# Nanobody mutations against a Robbsia andropogonis thioesterase

The target is a thioesterase from Robbsia andropogonis.

Target sequence: MDAYGHVNNSMYFVYMDQLRILWLESLGLQRPVGQGPAVVNAFMNYRRQLIYPADIICTLYAKPPGRSSMNTRFDVRRQDQPDVVVSDGGATVVWTDYALGQSVPLPDALRARLPAPLA

Starting nanobody, numbered sequentially along the chain: QVQLQESGGGTVQPGGSLKLSCSAAPEISSRILLMGWFRQAPGQEREFVAGIARLRGPTYYADSVKGRFTISRDNAMNAVYLQMNSVKAEDTAVYYCAAFAAPSLEIPLTALLYWGQGTQVTVSS

Computed backbone of the complex, before any changes:
Amino acid sequence: MDAYGHVNNSMYFVYMDQLRILWLESLGLQRPVGQGPAVVNAFMNYRRQLIYPADIICTLYAKPPGRSSMNTRFDVRRQDQPDVVVSDGGATVVWTDYALGQSVPLPDALRARLPAPLA
Amino acid sequence: QVQLQESGGGTVQPGGSLKLSCSAAPEISSRILLMGWFRQAPGQEREFVAGIARLRGPTYYADSVKGRFTISRDNAMNAVYLQMNSVKAEDTAVYYCAAFAAPSLEIPLTALLYWGQGTQVTVSS
């Protein structure tokens, strides 16, 4: 176990990124060549040290989207302590035309899978 | 429900080589984010050995095995392999396959760590 938890902290970003990518790929989005997601911001808050071995639960949430952007949120919990958040984080993703460096609207199929605004 | 099946354990001489395999049930293979190996020697905590991401394949190694072990995967079968080279006595352990997988692909997406039953590797003269 890393005495500072640094290796574990890097793995939380890996878990978050892989979960988001799996989800986006599961949608089967049709996208024009050269357009796609760009992560423009990511963060992680380390609330508690995770002592290995530990069975963990990682959850990806999505917030209601903007025109070209979505904000995802992420947390890590122990399976045996599911009410205690070990780490939380998130990422802002902007749908981007890579050649032009410009945002484009989220694909309709992606928007349909994101939460609607609350009443 | 992820089911992982390990194979390839056995006895190997110091300095020798051994290859471990782990496969996941086909109906859940597309839901696995990372696969890898942990090990546990008697009286010790289970420790990370190596891992590989399913998408685009970054690999991760514990310092104790770096340069000696290689993790790889088979794209067609969602299986992972651990090539163990230059093995040492301290590599003796039960090796567990592990998969980090999301049983449902609906937001909020929840991923869990799943374990195989373990396979014994014994390094002896």

All structures and binding effects described here are computed predictions, not measurements.

## S30D

The binder's Ser30, in CDR1, only grazes target Leu22. Replacing it with aspartate has a neutral predicted effect, and the starting sequence remains the working design. Asp30 is just as peripheral, which probably leaves its charge little to act on.

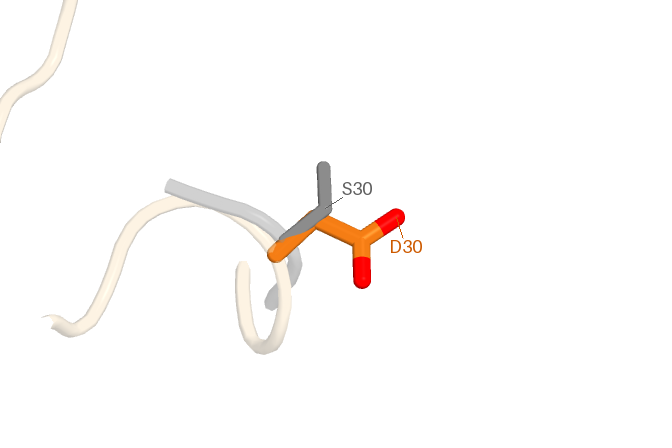
S30D, with no target residue near enough to draw; close-ups show old side chains in gray, new ones in orange and target residues in blue. Each close-up shows one of several predicted models, with close polar atoms joined by dashes; the text goes by what most predictions agree on, which may be fewer bonds.

## F100Y and I107V

In CDR3, Phe100 rests against target Tyr15, Ile56 and Cys58, while Ile107 meets target Trp23, Leu60, Tyr61 and Ala62. The variant is level with the working design by the score and is not kept. Tyr100 loses Tyr15, and the shorter Val107 retains only Trp23 and Ala62, so some of the original packing appears dispensable.

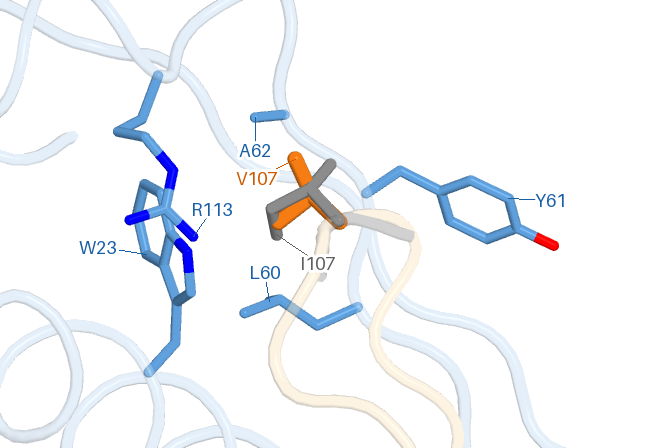
I107V beside target Trp23, Leu60, Tyr61, Ala62 and Arg113.

## L105M

Leu105 of CDR3 lies against Leu22 and Ser26 on a target helix. With methionine here, predicted binding is about the same, so leucine stays. Met105 reaches the same partners, suggesting that either nonpolar chain can cover this surface.

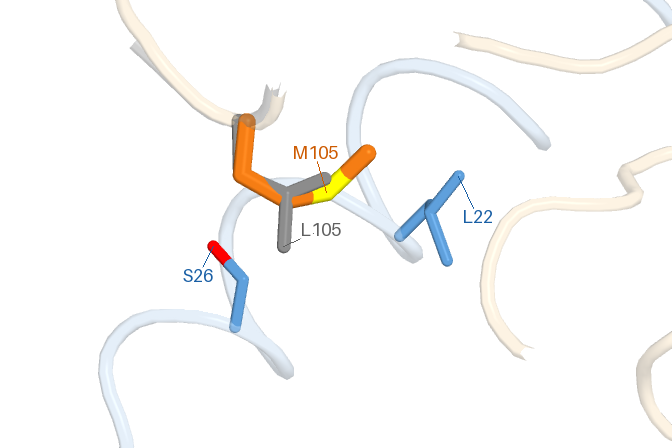
L105M with target Leu22 and Ser26.

## L55I

Leu55, in CDR2, contacts Ile21 and Glu25 of that target helix. The isoleucine variant is expected to be a stronger binder and becomes the working design. Ile55 packs against target Gln18 and Ile21, and the backbones of binder residues 54 and 55 gain hydrogen bonds to Gln18. Branching nearer the backbone may seat the loop better while keeping a nonpolar partner for Ile21.

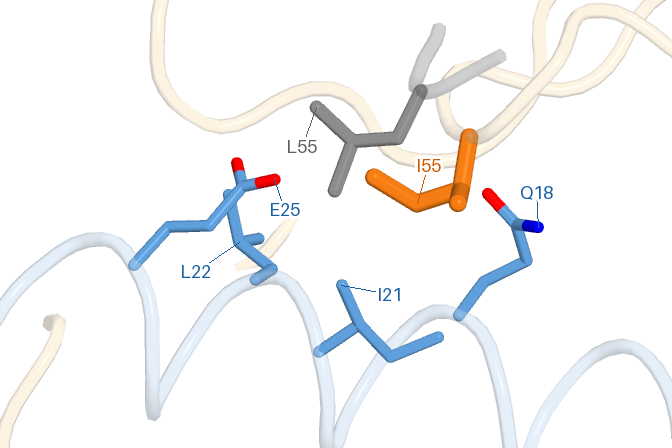
L55I among target Gln18, Ile21, Leu22 and Glu25.

## R56Y

The neighboring binder residue, Arg56, has no persistent target contact. Tyrosine leaves the prediction essentially unchanged and is not adopted. The ring finds no lasting partner either, a likely reason the exchange matters so little.

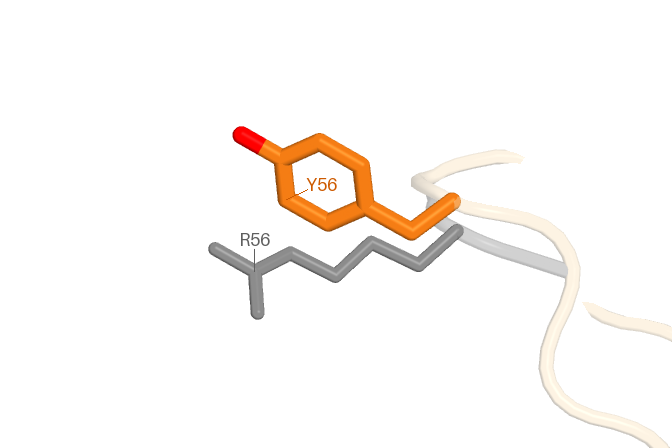
R56Y, with no target residue close enough to show.

## F100L, I107L and L112K

All three sites lie in CDR3. Phe100 contacts target Tyr15, Ile56 and Cys58, Ile107 contacts target Trp23, Leu60 and Tyr61, and Leu112 leans on target Ile57. The predicted effect is positive, and all three mutations enter the working design.

Leu100 keeps the ring's partners, Leu107 holds Trp23 and Leu60, and Lys112 brushes target Ile56 and Gln79. The leucines may fit their nonpolar surroundings more comfortably, but the contacts offer no clear explanation, and no single mutation can be credited.

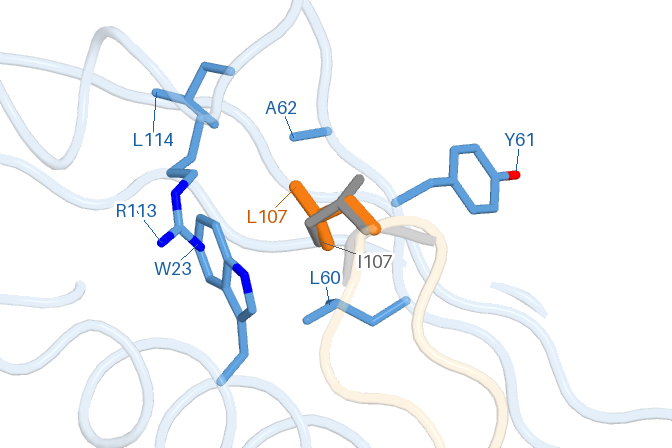
I107L near target Trp23, Leu60, Tyr61, Ala62, Arg113 and Leu114.

## L33I and P103L

Leu33 of CDR1 sits on target Gln18, Leu19 and Leu22, whereas Pro103 of CDR3 makes no stable contact. This variant is superior by the score, and both mutations are carried forward.

Ile33 keeps the same partners, and Leu103 just reaches target Ile57. Elsewhere, binder Phe48, Leu109 and Thr110 gain packing against target Met11, Leu22 and Thr59, respectively, while several contacts with Gln18 disappear, including the backbone hydrogen bond from Ile55. The benefit may come from a resettling of the whole interface, prompted by either mutation or both.

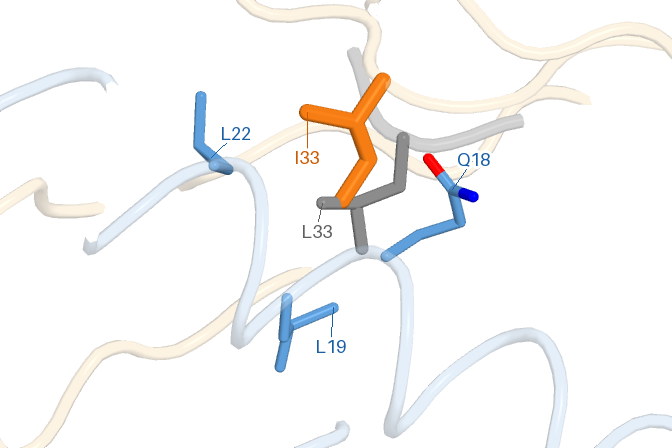
L33I against target Gln18, Leu19 and Leu22.

## P108L

Pro108, in CDR3, skims target Thr59, Leu60 and Tyr61. Leucine here gives a weaker predicted binder, so proline stays. Although Leu108 packs against Thr59 and Tyr61, its neighbor Leu107 loses target Trp23 and Leu60. Proline's ring restricts the backbone and plausibly holds the loop in the shape that positions Leu107.

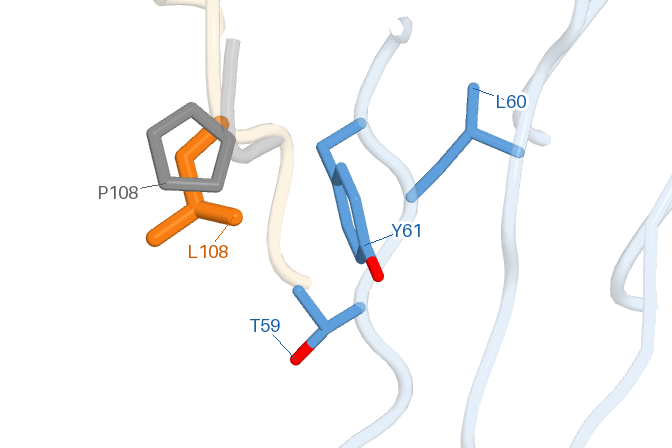
P108L alongside target Thr59, Leu60 and Tyr61.

## I55E, Y60H and L109I

In the working design, Ile55 touches target Ile21, Leu22 and Glu25. Tyr60 of CDR2 covers target Val14 and hydrogen-bonds to Gln18. Leu109 of CDR3 meets target Leu19, Leu22 and Trp23 and shares a backbone hydrogen bond with Leu60. Together the mutations have a negative predicted effect and are dropped.

Glu55 trades its packing for a like charge near Glu25, His60 keeps Val14 without the hydrogen bond, and Ile109 loses Leu22. Charge repulsion is a plausible cause, though the changes cannot be separated.

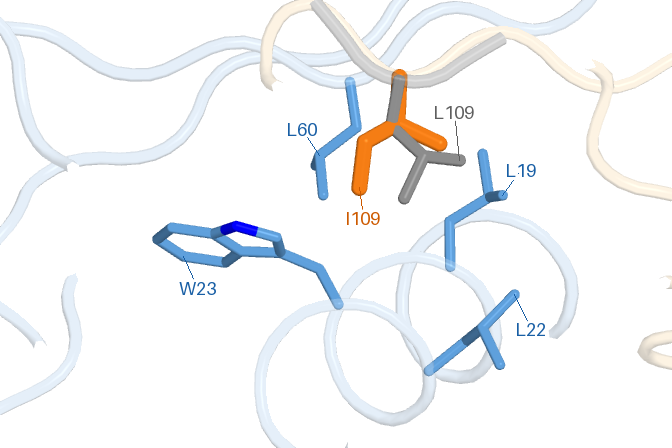
L109I with target Leu19, Leu22, Trp23 and Leu60.

## I55R, Y60R and L107T

These mutations replace binder Ile55 on the target helix, Tyr60 at target Val14 and Gln18, and Leu107 on target Trp23 and Leu60. By the score the variant is inferior, and the working design stands.

Arg55 forms a salt bridge with target Glu25 but gives up Ile21 and Leu22. Arg60 lacks tyrosine's hydrogen bond, and the small, polar Thr107 exchanges Leu60 for Ala62. The new charge pair apparently cannot offset the combined losses.

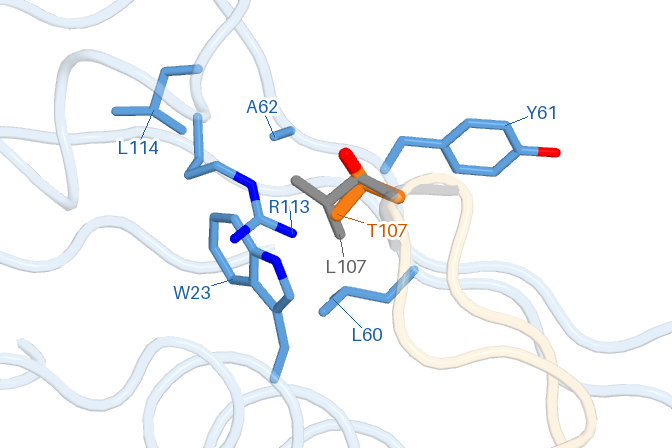
L107T near target Trp23, Leu60, Tyr61, Ala62, Arg113 and Leu114.

## A111M

Ala111 of CDR3 touches target Leu19 and pairs through its backbone with Cys58 on a target strand. The methionine variant is expected to bind more weakly and is set aside.

Met111 preserves the pairing and extends its packing to target Tyr15, Cys58 and Phe74. However, binder Arg46, Phe48 and Ile55 lose target Tyr52, Met11 and Leu22, respectively, while CDR2 regains contacts with Gln18. The long side chain may fit only by shifting the nanobody, at a cost that outweighs its extra packing.

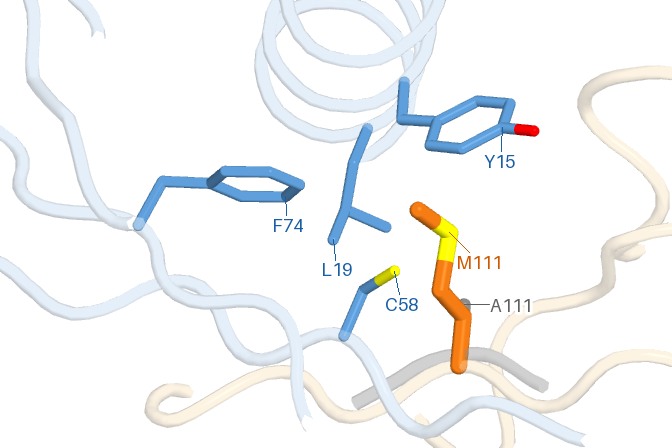
A111M among target Tyr15, Leu19, Cys58 and Phe74.

## Y60V and T110V

Binder Tyr60 engages target Val14 and Gln18, and Thr110 of CDR3 rests on target Thr59. With valine at both sites the predicted effect is negative, and neither is kept. Val60 no longer reaches the target, and Val110 only brushes target Ile57, Cys58 and Thr59. The framework also loses packing against target Met11 and Tyr52. Both mutations remove a hydroxyl and weaken local contact, so either could be responsible.

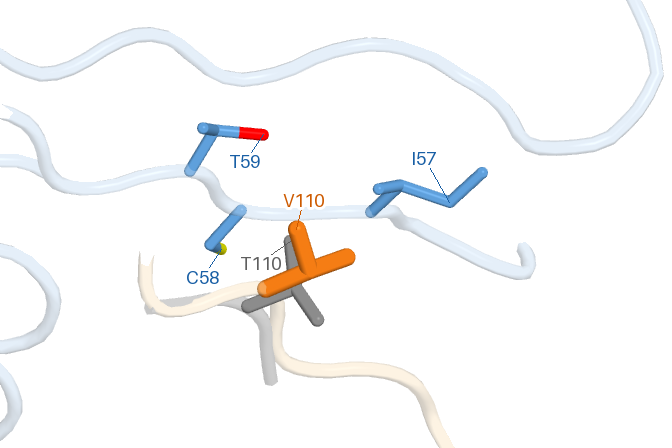
T110V beside target Ile57, Cys58 and Thr59.

## R56Y and T59L

Binder Arg56 now forms a salt bridge with target Glu25, while Thr59 of CDR2 has no lasting contact. The variant scores on a par with the working design, which is retained. Tyr56 packs against target Ile21 and makes a backbone hydrogen bond to Gln18, and Leu59 stays uninvolved. The salt bridge seems replaceable, perhaps because the new contacts compensate.

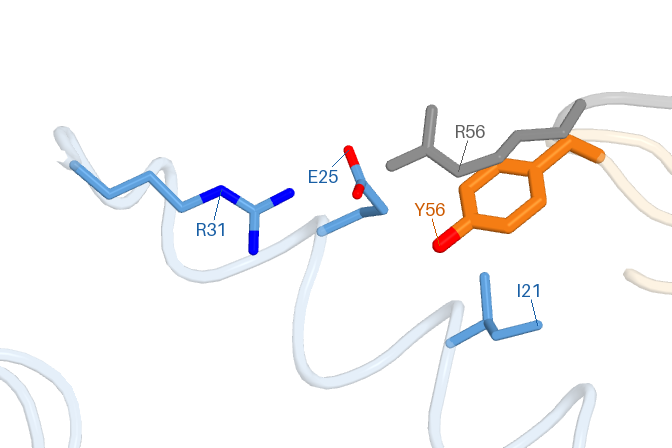
R56Y with target Ile21, Glu25 and Arg31.

## I33V, L107D and L109D

Binder Ile33 contacts target Gln18, Leu19 and Leu22, while Leu107 and Leu109 cover the nonpolar patch around target Trp23. A weaker binder is predicted, and the mutations are discarded. Val33 loses Leu19, Asp107 has no stable contact, and Asp109 keeps only its backbone hydrogen bond to target Leu60. Carboxylates are costly to strip of water, which probably makes them poor partners for this patch.

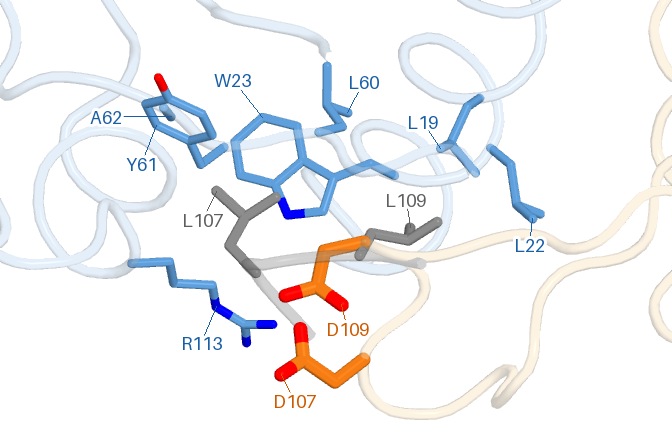
L109D and L107D near target Leu19, Leu22, Trp23, Leu60, Tyr61, Ala62 and Arg113.

## I33V and L109A

Binder Ile33 and Leu109 both touch target Leu19 and Leu22, and Leu109 also reaches Trp23. Shortening both has a neutral predicted effect, so the working design is unchanged.

Val33 keeps all of isoleucine's partners. Ala109 retains the backbone bond and packs against target Leu60, while binder Leu105 gains Trp23, possibly compensating. Since I33V is tolerated here, the aspartates are the likelier cause of the preceding loss.

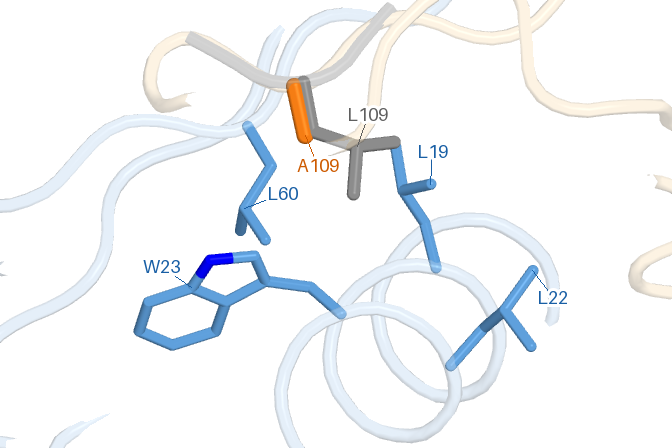
L109A with target Leu19, Leu22, Trp23 and Leu60.

## What this target wants from a binder

The best design combines L33I, L55I, F100L, P103L, I107L and L112K. It is far superior to the start by the score, with a confidently predicted interface.

Final sequence: QVQLQESGGGTVQPGGSLKLSCSAAPEISSRIILMGWFRQAPGQEREFVAGIARIRGPTYYADSVKGRFTISRDNAMNAVYLQMNSVKAEDTAVYYCAALAALSLELPLTAKLYWGQGTQVTVSS

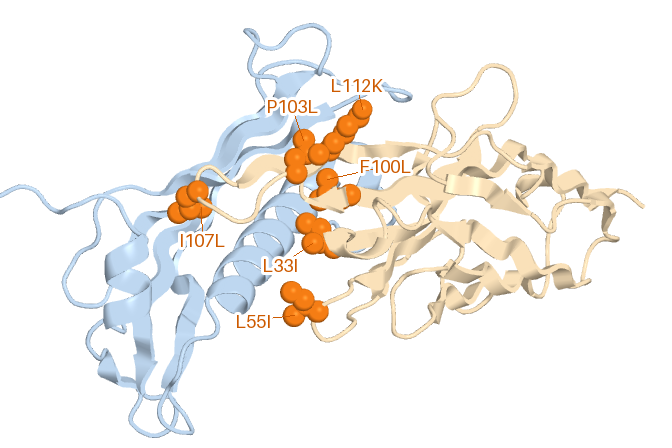
The final complex, with the target pale blue, the binder pale orange and side chains that differ from the start as orange spheres.

The predictions favor aliphatic side chains over the target's helical face and the adjoining Leu60. Binder Ile33, Ile55, Leu100, Leu105, Leu107 and Leu109 together cover target Tyr15, Leu19, Ile21, Leu22 and Trp23. Isoleucine at 55 is the one gain isolated by a single mutation, and size appears flexible at 33, 105, 107 and 109.

The CDR3 backbone at 109, 111 and 113 pairs with target Leu60, Cys58 and Ile56. Along this stretch the predictions favor proline at 108 and a small residue at 111, and Lys112 hydrogen-bonds to target Gln79. Binder Tyr60, with its ring on target Val14 and a hydrogen bond to Gln18, also seems worth keeping, although it is never changed alone. Framework Phe38, Arg46, Phe48 and Trp115 extend the interface over target Asn8, Met11 and Tyr52.

The predictions disfavor leucine at 108 and methionine at 111, even though both add local contacts. On the less certain evidence of combined mutations, they also argue against either charge at 55, polar residues at 107 and aspartate at 109.